# A nanobody against a DbpA RNA binding domain

Let's begin with the surface the nanobody covered: a patch where helices met strands, offering hydrophobic side chains, exposed backbone and some positive charge. It belonged to our target, the DbpA RNA binding domain-containing protein from an unclassified Oleiphilus. Every structure and outcome I describe was computed, and none was checked at the bench.

Here is the target sequence, possibly just one domain of the protein: AKGDYPQADWVSIEVSGGKRDKVRPGDLLGALTAKGGLDGSDVGKIRIVPNASFVAVKADLARKALNMLNEGNIKGRKFRARKLK

And here is the starting nanobody: QVQLVESGGGLVQTGGSLRLSCAASGRTDGIFFMGWFRQAPGKEREFVSSIDLFRGSTFYANSVKGRFTISRDNAKNTVYLQMNSLKAEDTAVYYCAARENYAGGLRSPSNADYWGQGTQVTVSS

In silico complex, binder last:
């Protein structure tokens, strides 16, 4: 059933930039899928709030996702990314 | 909350054309895919076409390839379905759909997060 997906398949990553920093969902998708990064199929829902952003990624790619977000620039700026829980 | 409103349906003869529109409103900045599904009487809702709003890629059911074209107007949060060479079997209610999750795309009704109310397309001989 769709409501009983393999849990642990997805984790949320918090990024320390949001709407006030002009971060858009496409910016996060682009950063994650840059050369050497994740495939689009590994990126789930993105939510942007005033001071932070949240992006779901496949659990086994969380470390790679963190590397792409922490090493790369978003809107020409560096933001901190961390895995939630 | 996202609202989808379809328009452009109607009655057309076999071989004719119609253009459907779907306008999205509300919190649309998290929508990655928009697309079209259809449901004929007594049948299940089936995939017609979708577009990746981030990368621009387009997708079509085999039954409509070469005849239907999906496109968008980024300034208006609107997608269009140009339907050419219409056949009787294209008669259905056409539903606009939208998806927030990037993974999985929009090719199955179960992947749609939002639906419009539908617009009727009737193709007669």
């Amino acid at each position: 059933a769709k409501g009983d997906y393999p849990q642990a398949d997805w984790v949320s990553i918090e990024v320390s930039g949001g709407k006030r920093d002009k971060v858009r969902p496409g910016d996060l998708l682009g950063a994650l899928t840059a050369k050497g990064g994740l495939d689009g199929s590994d990126v789930g829902k993105i939510r942007i709030v005033p001071n932070a952003s949240f992006v779901a990624v496949k659990a086994d790619l969380a470390r790679k996702a963190l590397n792409m977000l922490n090493e790369g620039n978003i809107k020409g700026r560096k933001f901190r990314a961390r895995k939630l829980k | 909350q996202v609202q989808l409103v379809e328009s452009g349906g109607g009655l057309v003869q076999t071989g004719g054309s119609l253009r459907l529109s779907c306008a999205a409103s509300g919190r649309t900045d998290g929508i990655f895919f928009m697309g079209w599904f259809r449901q004929a009487p007594g049948k299940e809702r089936e995939f017609v076409s979708s577009i990746d709003l981030f990368r621009g890629s387009t997708f079509y059911a085999n039954s409509v390839k070469g005849r239907f074209t999906i496109s968008r107007d980024n300034a208006k949060n609107t997608v269009y379905l140009q339907m050419n060479s219409l056949k009787a079997e294209d008669t259905a209610v056409y539903y606009c759909a939208a998806r927030e999750n990037y993974a999985g795309g929009l090719r199955s009704p179960s992947n749609a997060d939002y639906w419009g109310q539908g617009t009727q397309v009737t193709v007669s001989s």

Numbering runs sequentially along each chain, with no antibody scheme. At the start, binder F32 in CDR1 lay against target P25, L29 and I46, and binder F54 in CDR2 against target G26 and L29. From CDR3, binder residues 100 to 103 followed the target from G40 to K45.

A script chose the changes, all in the binder, and applied them to the best design so far, which I'll call the baseline.

## Design 1: G30R

We start in CDR1, where G30, which grazed target P25, became arginine. The prediction marked G30R as affinity-reducing. The binder could no longer be placed reliably, perhaps because the loop needed glycine's small size or flexibility.

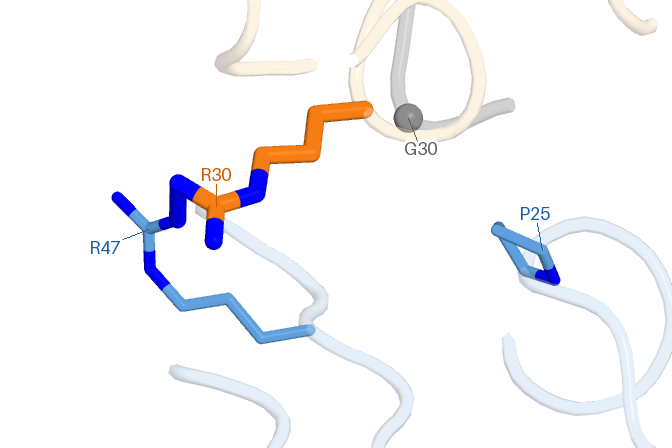
G30R near target P25 and R47, with the old side chain gray, the new one orange and target residues blue. These views use one predicted model apiece and draw its polar contacts as dashes; the text counts only contacts that most of the models share.

## Design 2: N101E

In CDR3, N101 rested on target G44 and was changed to glutamate. Under N101E, predicted binding was worse. No dependable complex emerged, and I would infer that a negative charge sat poorly against this piece of target backbone.

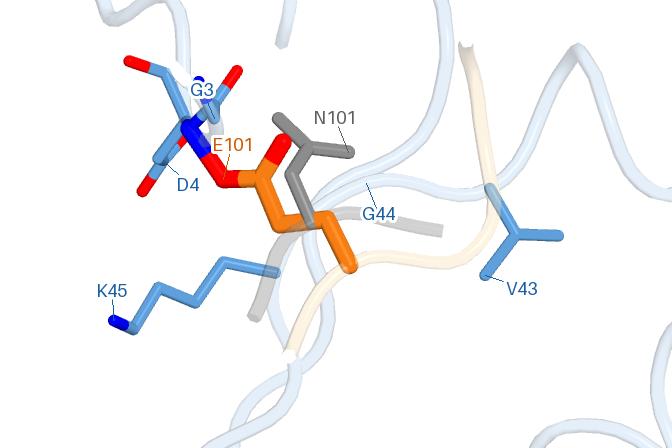
N101E with target G3, D4, V43, G44 and K45.

## Design 3: E100R

Next door, binder E100 formed a salt bridge with target K45. E100R left the modelled hold looser than the baseline's. The binder's position became uncertain, plausibly because reversing the charge turned attraction into repulsion.

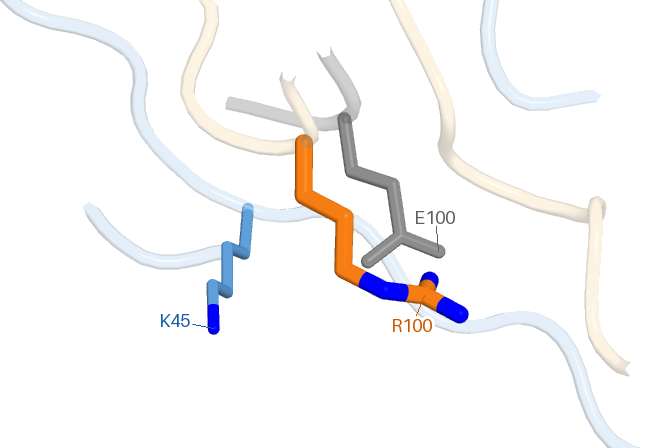
E100R beside target K45.

## Design 4: N101F

Back at binder N101, still resting on target G44, phenylalanine went in. Modeling suggested that, upon N101F, the binder gained a great deal of affinity, and this became the baseline. The ring packed against target Y5, W10, G44 and K45, while binder Y102 gained contact with target V43 and a backbone hydrogen bond to target G44. A broad, flat ring probably filled space that asparagine could not, seating the loop against the strand.

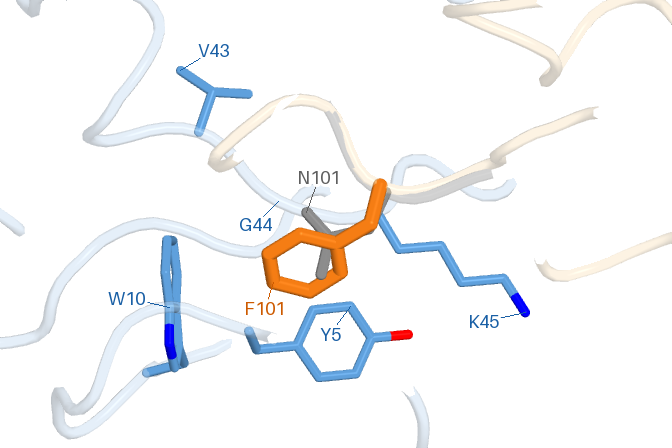
N101F among target Y5, W10, V43, G44 and K45.

## Design 5: R99K

In CDR3, R99 only brushed target Y5, and it became lysine. The computed verdict on R99K was strongly affinity-reducing, with no trustworthy placement of the binder. That faint contact did not explain the loss; arginine may have supported the loop's own shape.

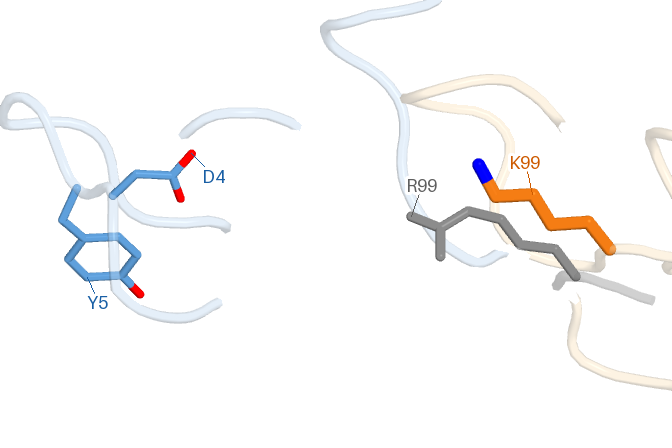
R99K near target D4 and Y5.

## Design 6: F101P

Now proline replaced binder F101, the ring lying on target Y5, W10, G44 and K45. Under F101P, binding was predicted to be far worse. The complex was poorly defined, likely because proline both removed the aromatic surface and constrained the backbone.

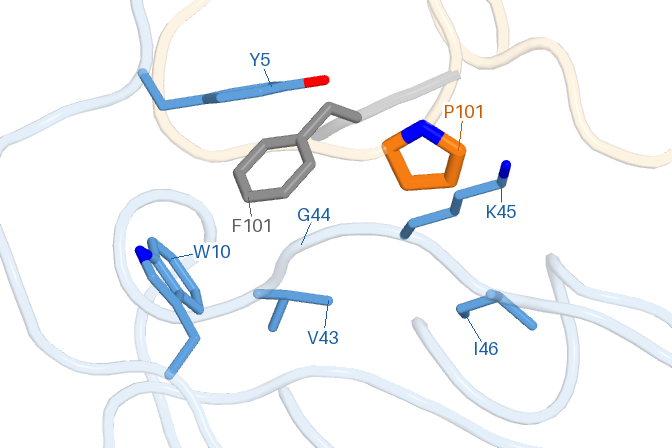
F101P laid onto the baseline's pose, with target Y5, W10, G44 and K45.

## Design 7: R27K+E100W

Two changes came together here. In CDR1, R27 had no lasting target contact, while binder E100 packed against target K45 and formed a salt bridge with it. R27K+E100W left the predicted hold looser. The new lysine found no steady partner, and the tryptophan leaned on target K45 without pairing its charge. I suspect the lost bridge, though neither change was tried alone.

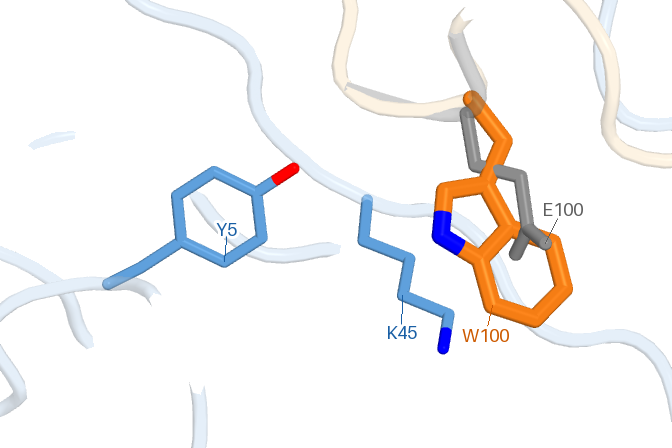
E100W with target Y5 and K45.

## Design 8: F32V

In CDR1, F32 lay against target P25 and I46, and it became valine. Modeling suggested that the binder roughly retained its affinity, so the baseline kept F32. Valine made no steady contact, but binder D29 reached target K19, binder F101 met target P6, and binder D113 hydrogen-bonded to target Y5. Those gains may have offset the lost packing.

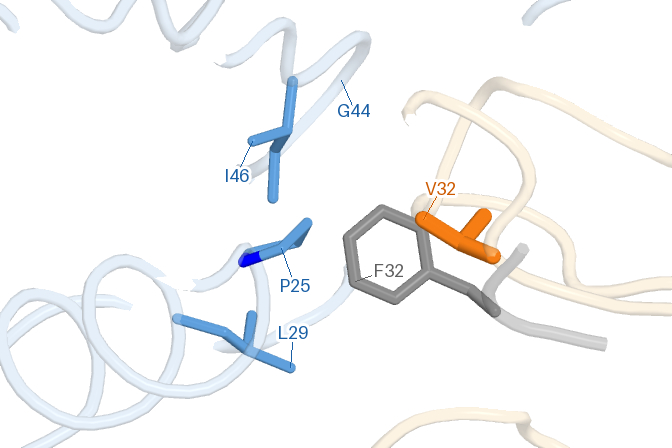
F32V facing target P25, L29, G44 and I46.

## Design 9: F101L

Leucine was next at binder F101, whose ring covered target Y5, W10, G44 and K45. The prediction classed F101L as strongly affinity-reducing. No convincing arrangement of the two proteins remained. Being hydrophobic was apparently not enough, and the site seemed to call for a flat aromatic face.

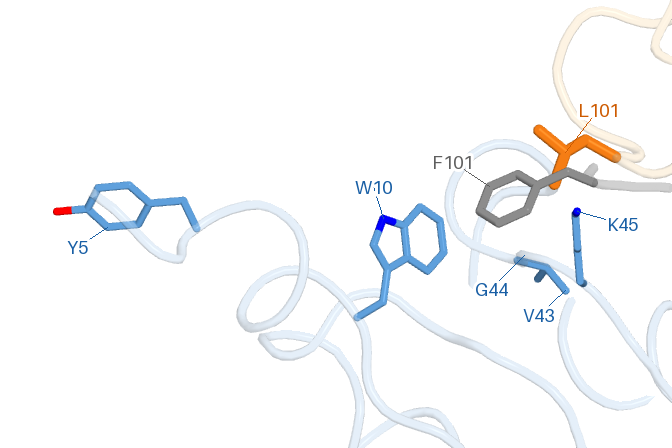
F101L among target Y5, W10, V43, G44 and K45.

## Design 10: R99Q

We return to binder R99, just skimming target Y5, this time with glutamine. Under R99Q, computed binding was far worse, and the docking was uncertain. Again the contacts offered no explanation. Since lysine had kept the charge and also fared badly, arginine's guanidinium group or its reach may have mattered.

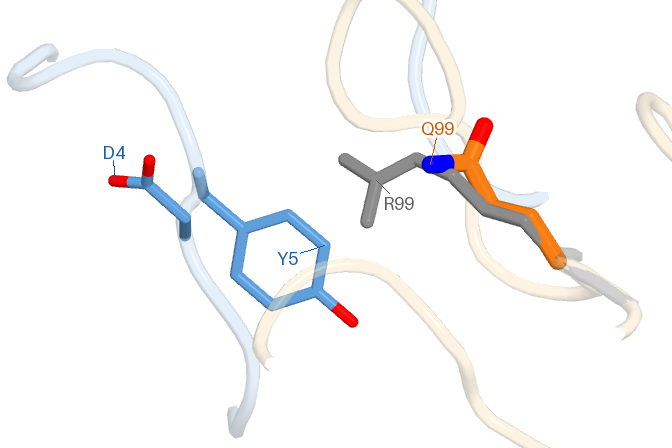
R99Q laid onto the baseline's pose, near target D4 and Y5.

## Design 11: Y102H

In CDR3, Y102 packed against target L29, G40 and V43, and its backbone hydrogen-bonded to that of target G44. Y102H left the expected hold far looser than the baseline's. The binder had no reliable position. Histidine, smaller and more polar, probably covered this nonpolar patch less well.

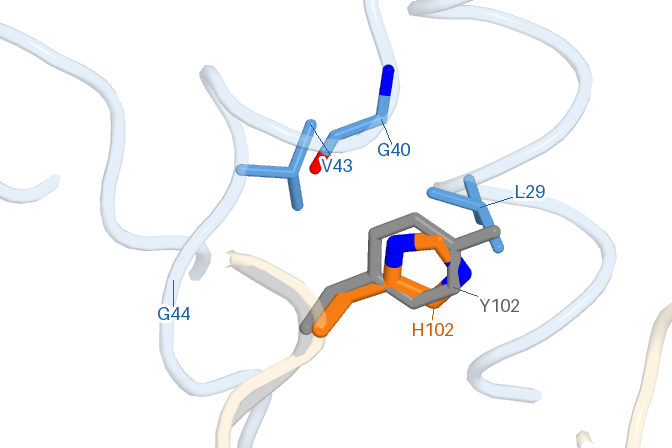
Y102H with target L29, G40, V43 and G44.

## Design 12: E100D

Binder E100, packed against and salt-bridged to target K45, was shortened by one carbon to aspartate. Modeling suggested that the binder gained affinity, and E100D joined N101F in the baseline. Both interactions persisted, so the contacts alone did not account for the gain. Perhaps the shorter acid gave up less freedom in holding the lysine.

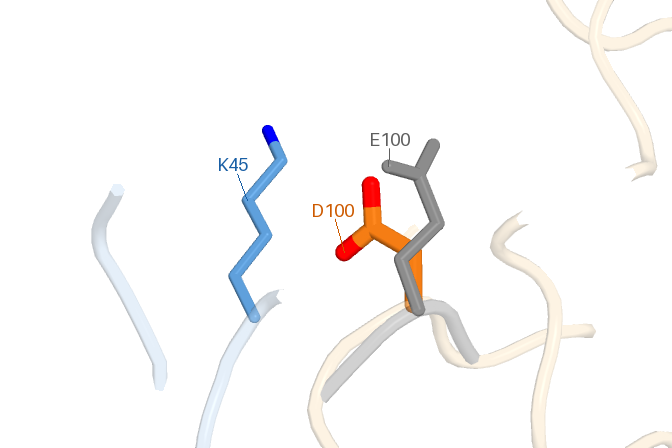
E100D beside target K45.

## Design 13: F101P+Y102A

Here two neighboring rings changed: binder F101, on target W10, G44 and K45, and binder Y102, on target L29, G40 and V43. The computed verdict on F101P+Y102A was strongly affinity-reducing. No credible complex appeared, presumably because so much packing was removed. Proline alone had already been costly, so I cannot tell you alanine's share.

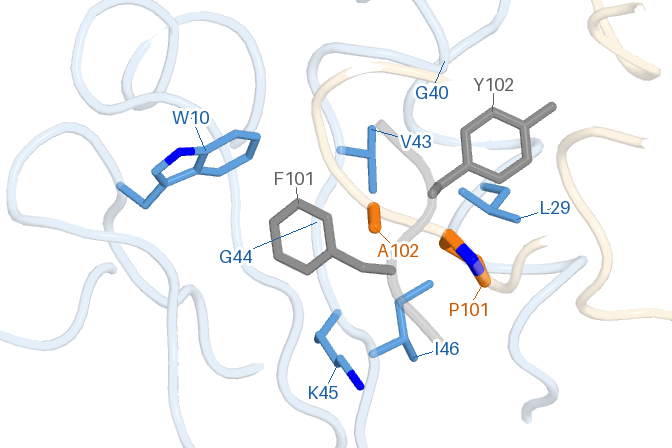
F101P+Y102A with target W10, L29, G40, V43, G44 and K45.

## Design 14: N111K

Farther along CDR3, N111 lightly touched target D4 and became lysine. Under N111K, predicted binding was essentially unaffected, and the change was not kept. You might have expected a salt bridge, but the lysine made no steady contact. Nearby opposite charges need not pair, especially at the rim of an interface.

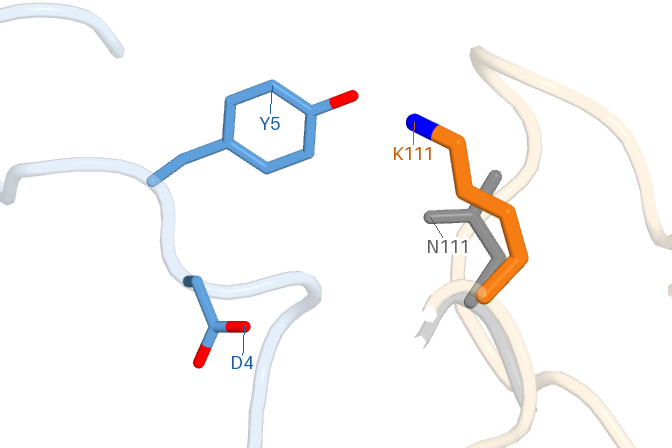
N111K near target D4 and Y5.

## Design 15: F32L

Binder F32, still against target P25 and I46, now became leucine. F32L left the modelled hold tighter and entered the baseline. Leucine only grazed target P25, G44 and I46. In CDR2, R55 gained a hydrogen bond to the backbone of target L29, while binder F54 lost its packing on that residue. The smaller side chain may have let the loops settle differently, though the contacts left its edge over valine unexplained.

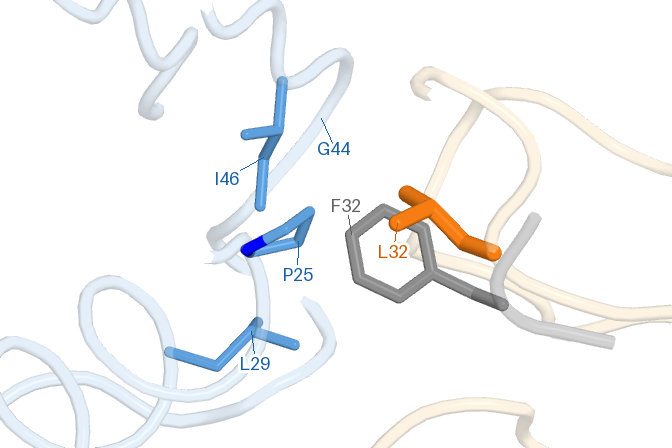
F32L facing target P25, L29, G44 and I46.

## Design 16: F54P+D113N

In CDR2, F54 rested on target P25, and in CDR3, D113 brushed target Y5. Modeling suggested that, upon F54P+D113N, the binder gained affinity, and both changes were carried forward. Proline packed against target P25 and L29, while asparagine had no steady contact. Binder L32 settled onto target I46, and binder R55 lost its bond to target L29. A compact, rigid ring may have suited this helical surface, but the two changes were never separated.

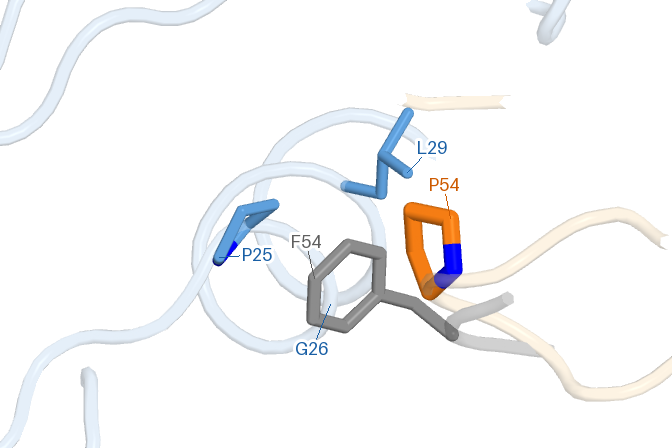
F54P with target P25, G26 and L29.

## Design 17: F101R+Y102A

Arginine replaced binder F101, which lay on target W10, G44 and K45, and alanine replaced binder Y102, which lay on target L29, G40 and V43. The prediction marked F101R+Y102A as strongly affinity-reducing. The binding geometry was unresolved. Lost aromatic packing and a positive charge near target K45 could both have contributed.

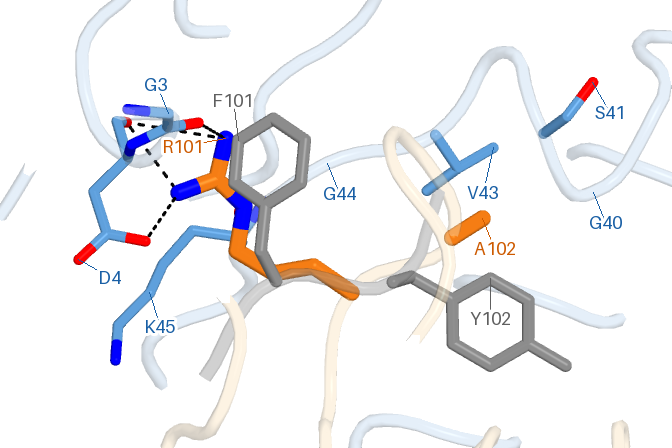
F101R+Y102A with target D4, G40, S41, V43, G44 and K45.

## Design 18: L32K

In CDR1, L32 sat against target I46 and became lysine. Under L32K, binding was predicted to be far worse, and the binder could not be positioned with confidence. Phenylalanine, valine and leucine had all been tolerated, so the likely trouble was a charge against a hydrophobic surface.

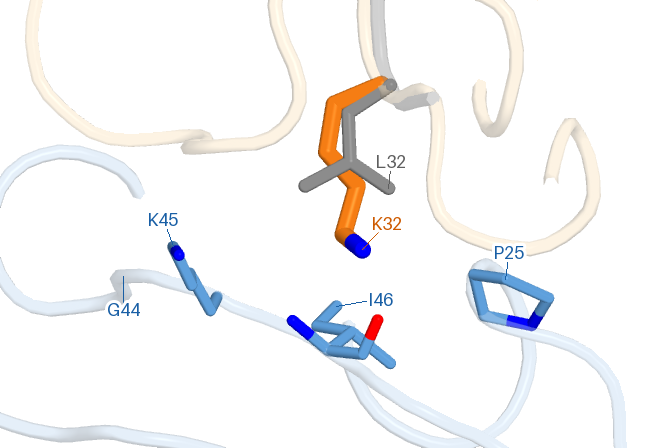
L32K laid onto the baseline's pose, with target P25, G44, K45 and I46.

## What the predictions favored

The best overall was design 16, carrying F32L+F54P+E100D+N101F+D113N. It was predicted to bind far better than the starting nanobody, with a confidently modelled interface.

Here is its sequence: QVQLVESGGGLVQTGGSLRLSCAASGRTDGILFMGWFRQAPGKEREFVSSIDLPRGSTFYANSVKGRFTISRDNAKNTVYLQMNSLKAEDTAVYYCAARDFYAGGLRSPSNANYWGQGTQVTVSS

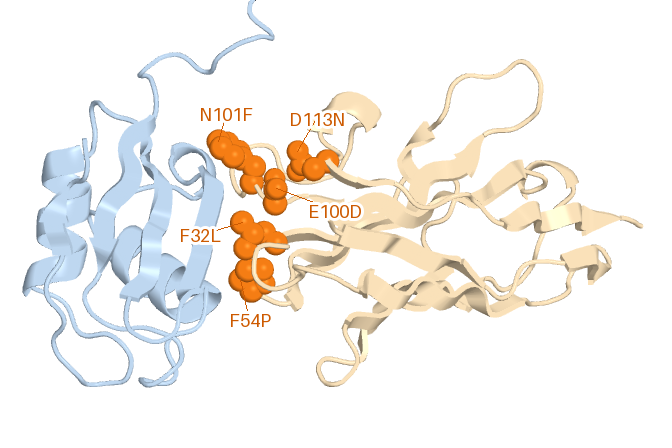
The whole final complex, with the target pale blue, the binder pale orange and side chains that differ from the start as orange spheres.

So what did this target want? Above all, the predictions favored a CDR3 with an acid followed by two aromatic rings. Binder position 100 paired with target K45, and aspartate did better there than glutamate. Binder F101 covered target W10, G44 and K45, and binder Y102 covered target L29, G40 and V43. Backbone hydrogen bonds from binder Y102 and A103 to target G44 and V43, respectively, fastened the loop.

Around that core, the predictions favored compact nonpolar side chains: binder L32 on target I46, and binder P54 on target P25 and L29, although that proline was only tried alongside D113N. Binder R55 added a hydrogen bond to target T33.

They argued against losing the acid at binder position 100, trading either ring for the smaller or charged residues tried, and placing a positive charge at binder position 30 or 32. They also favored keeping binder R99, a reminder that a residue can matter while hardly touching the target.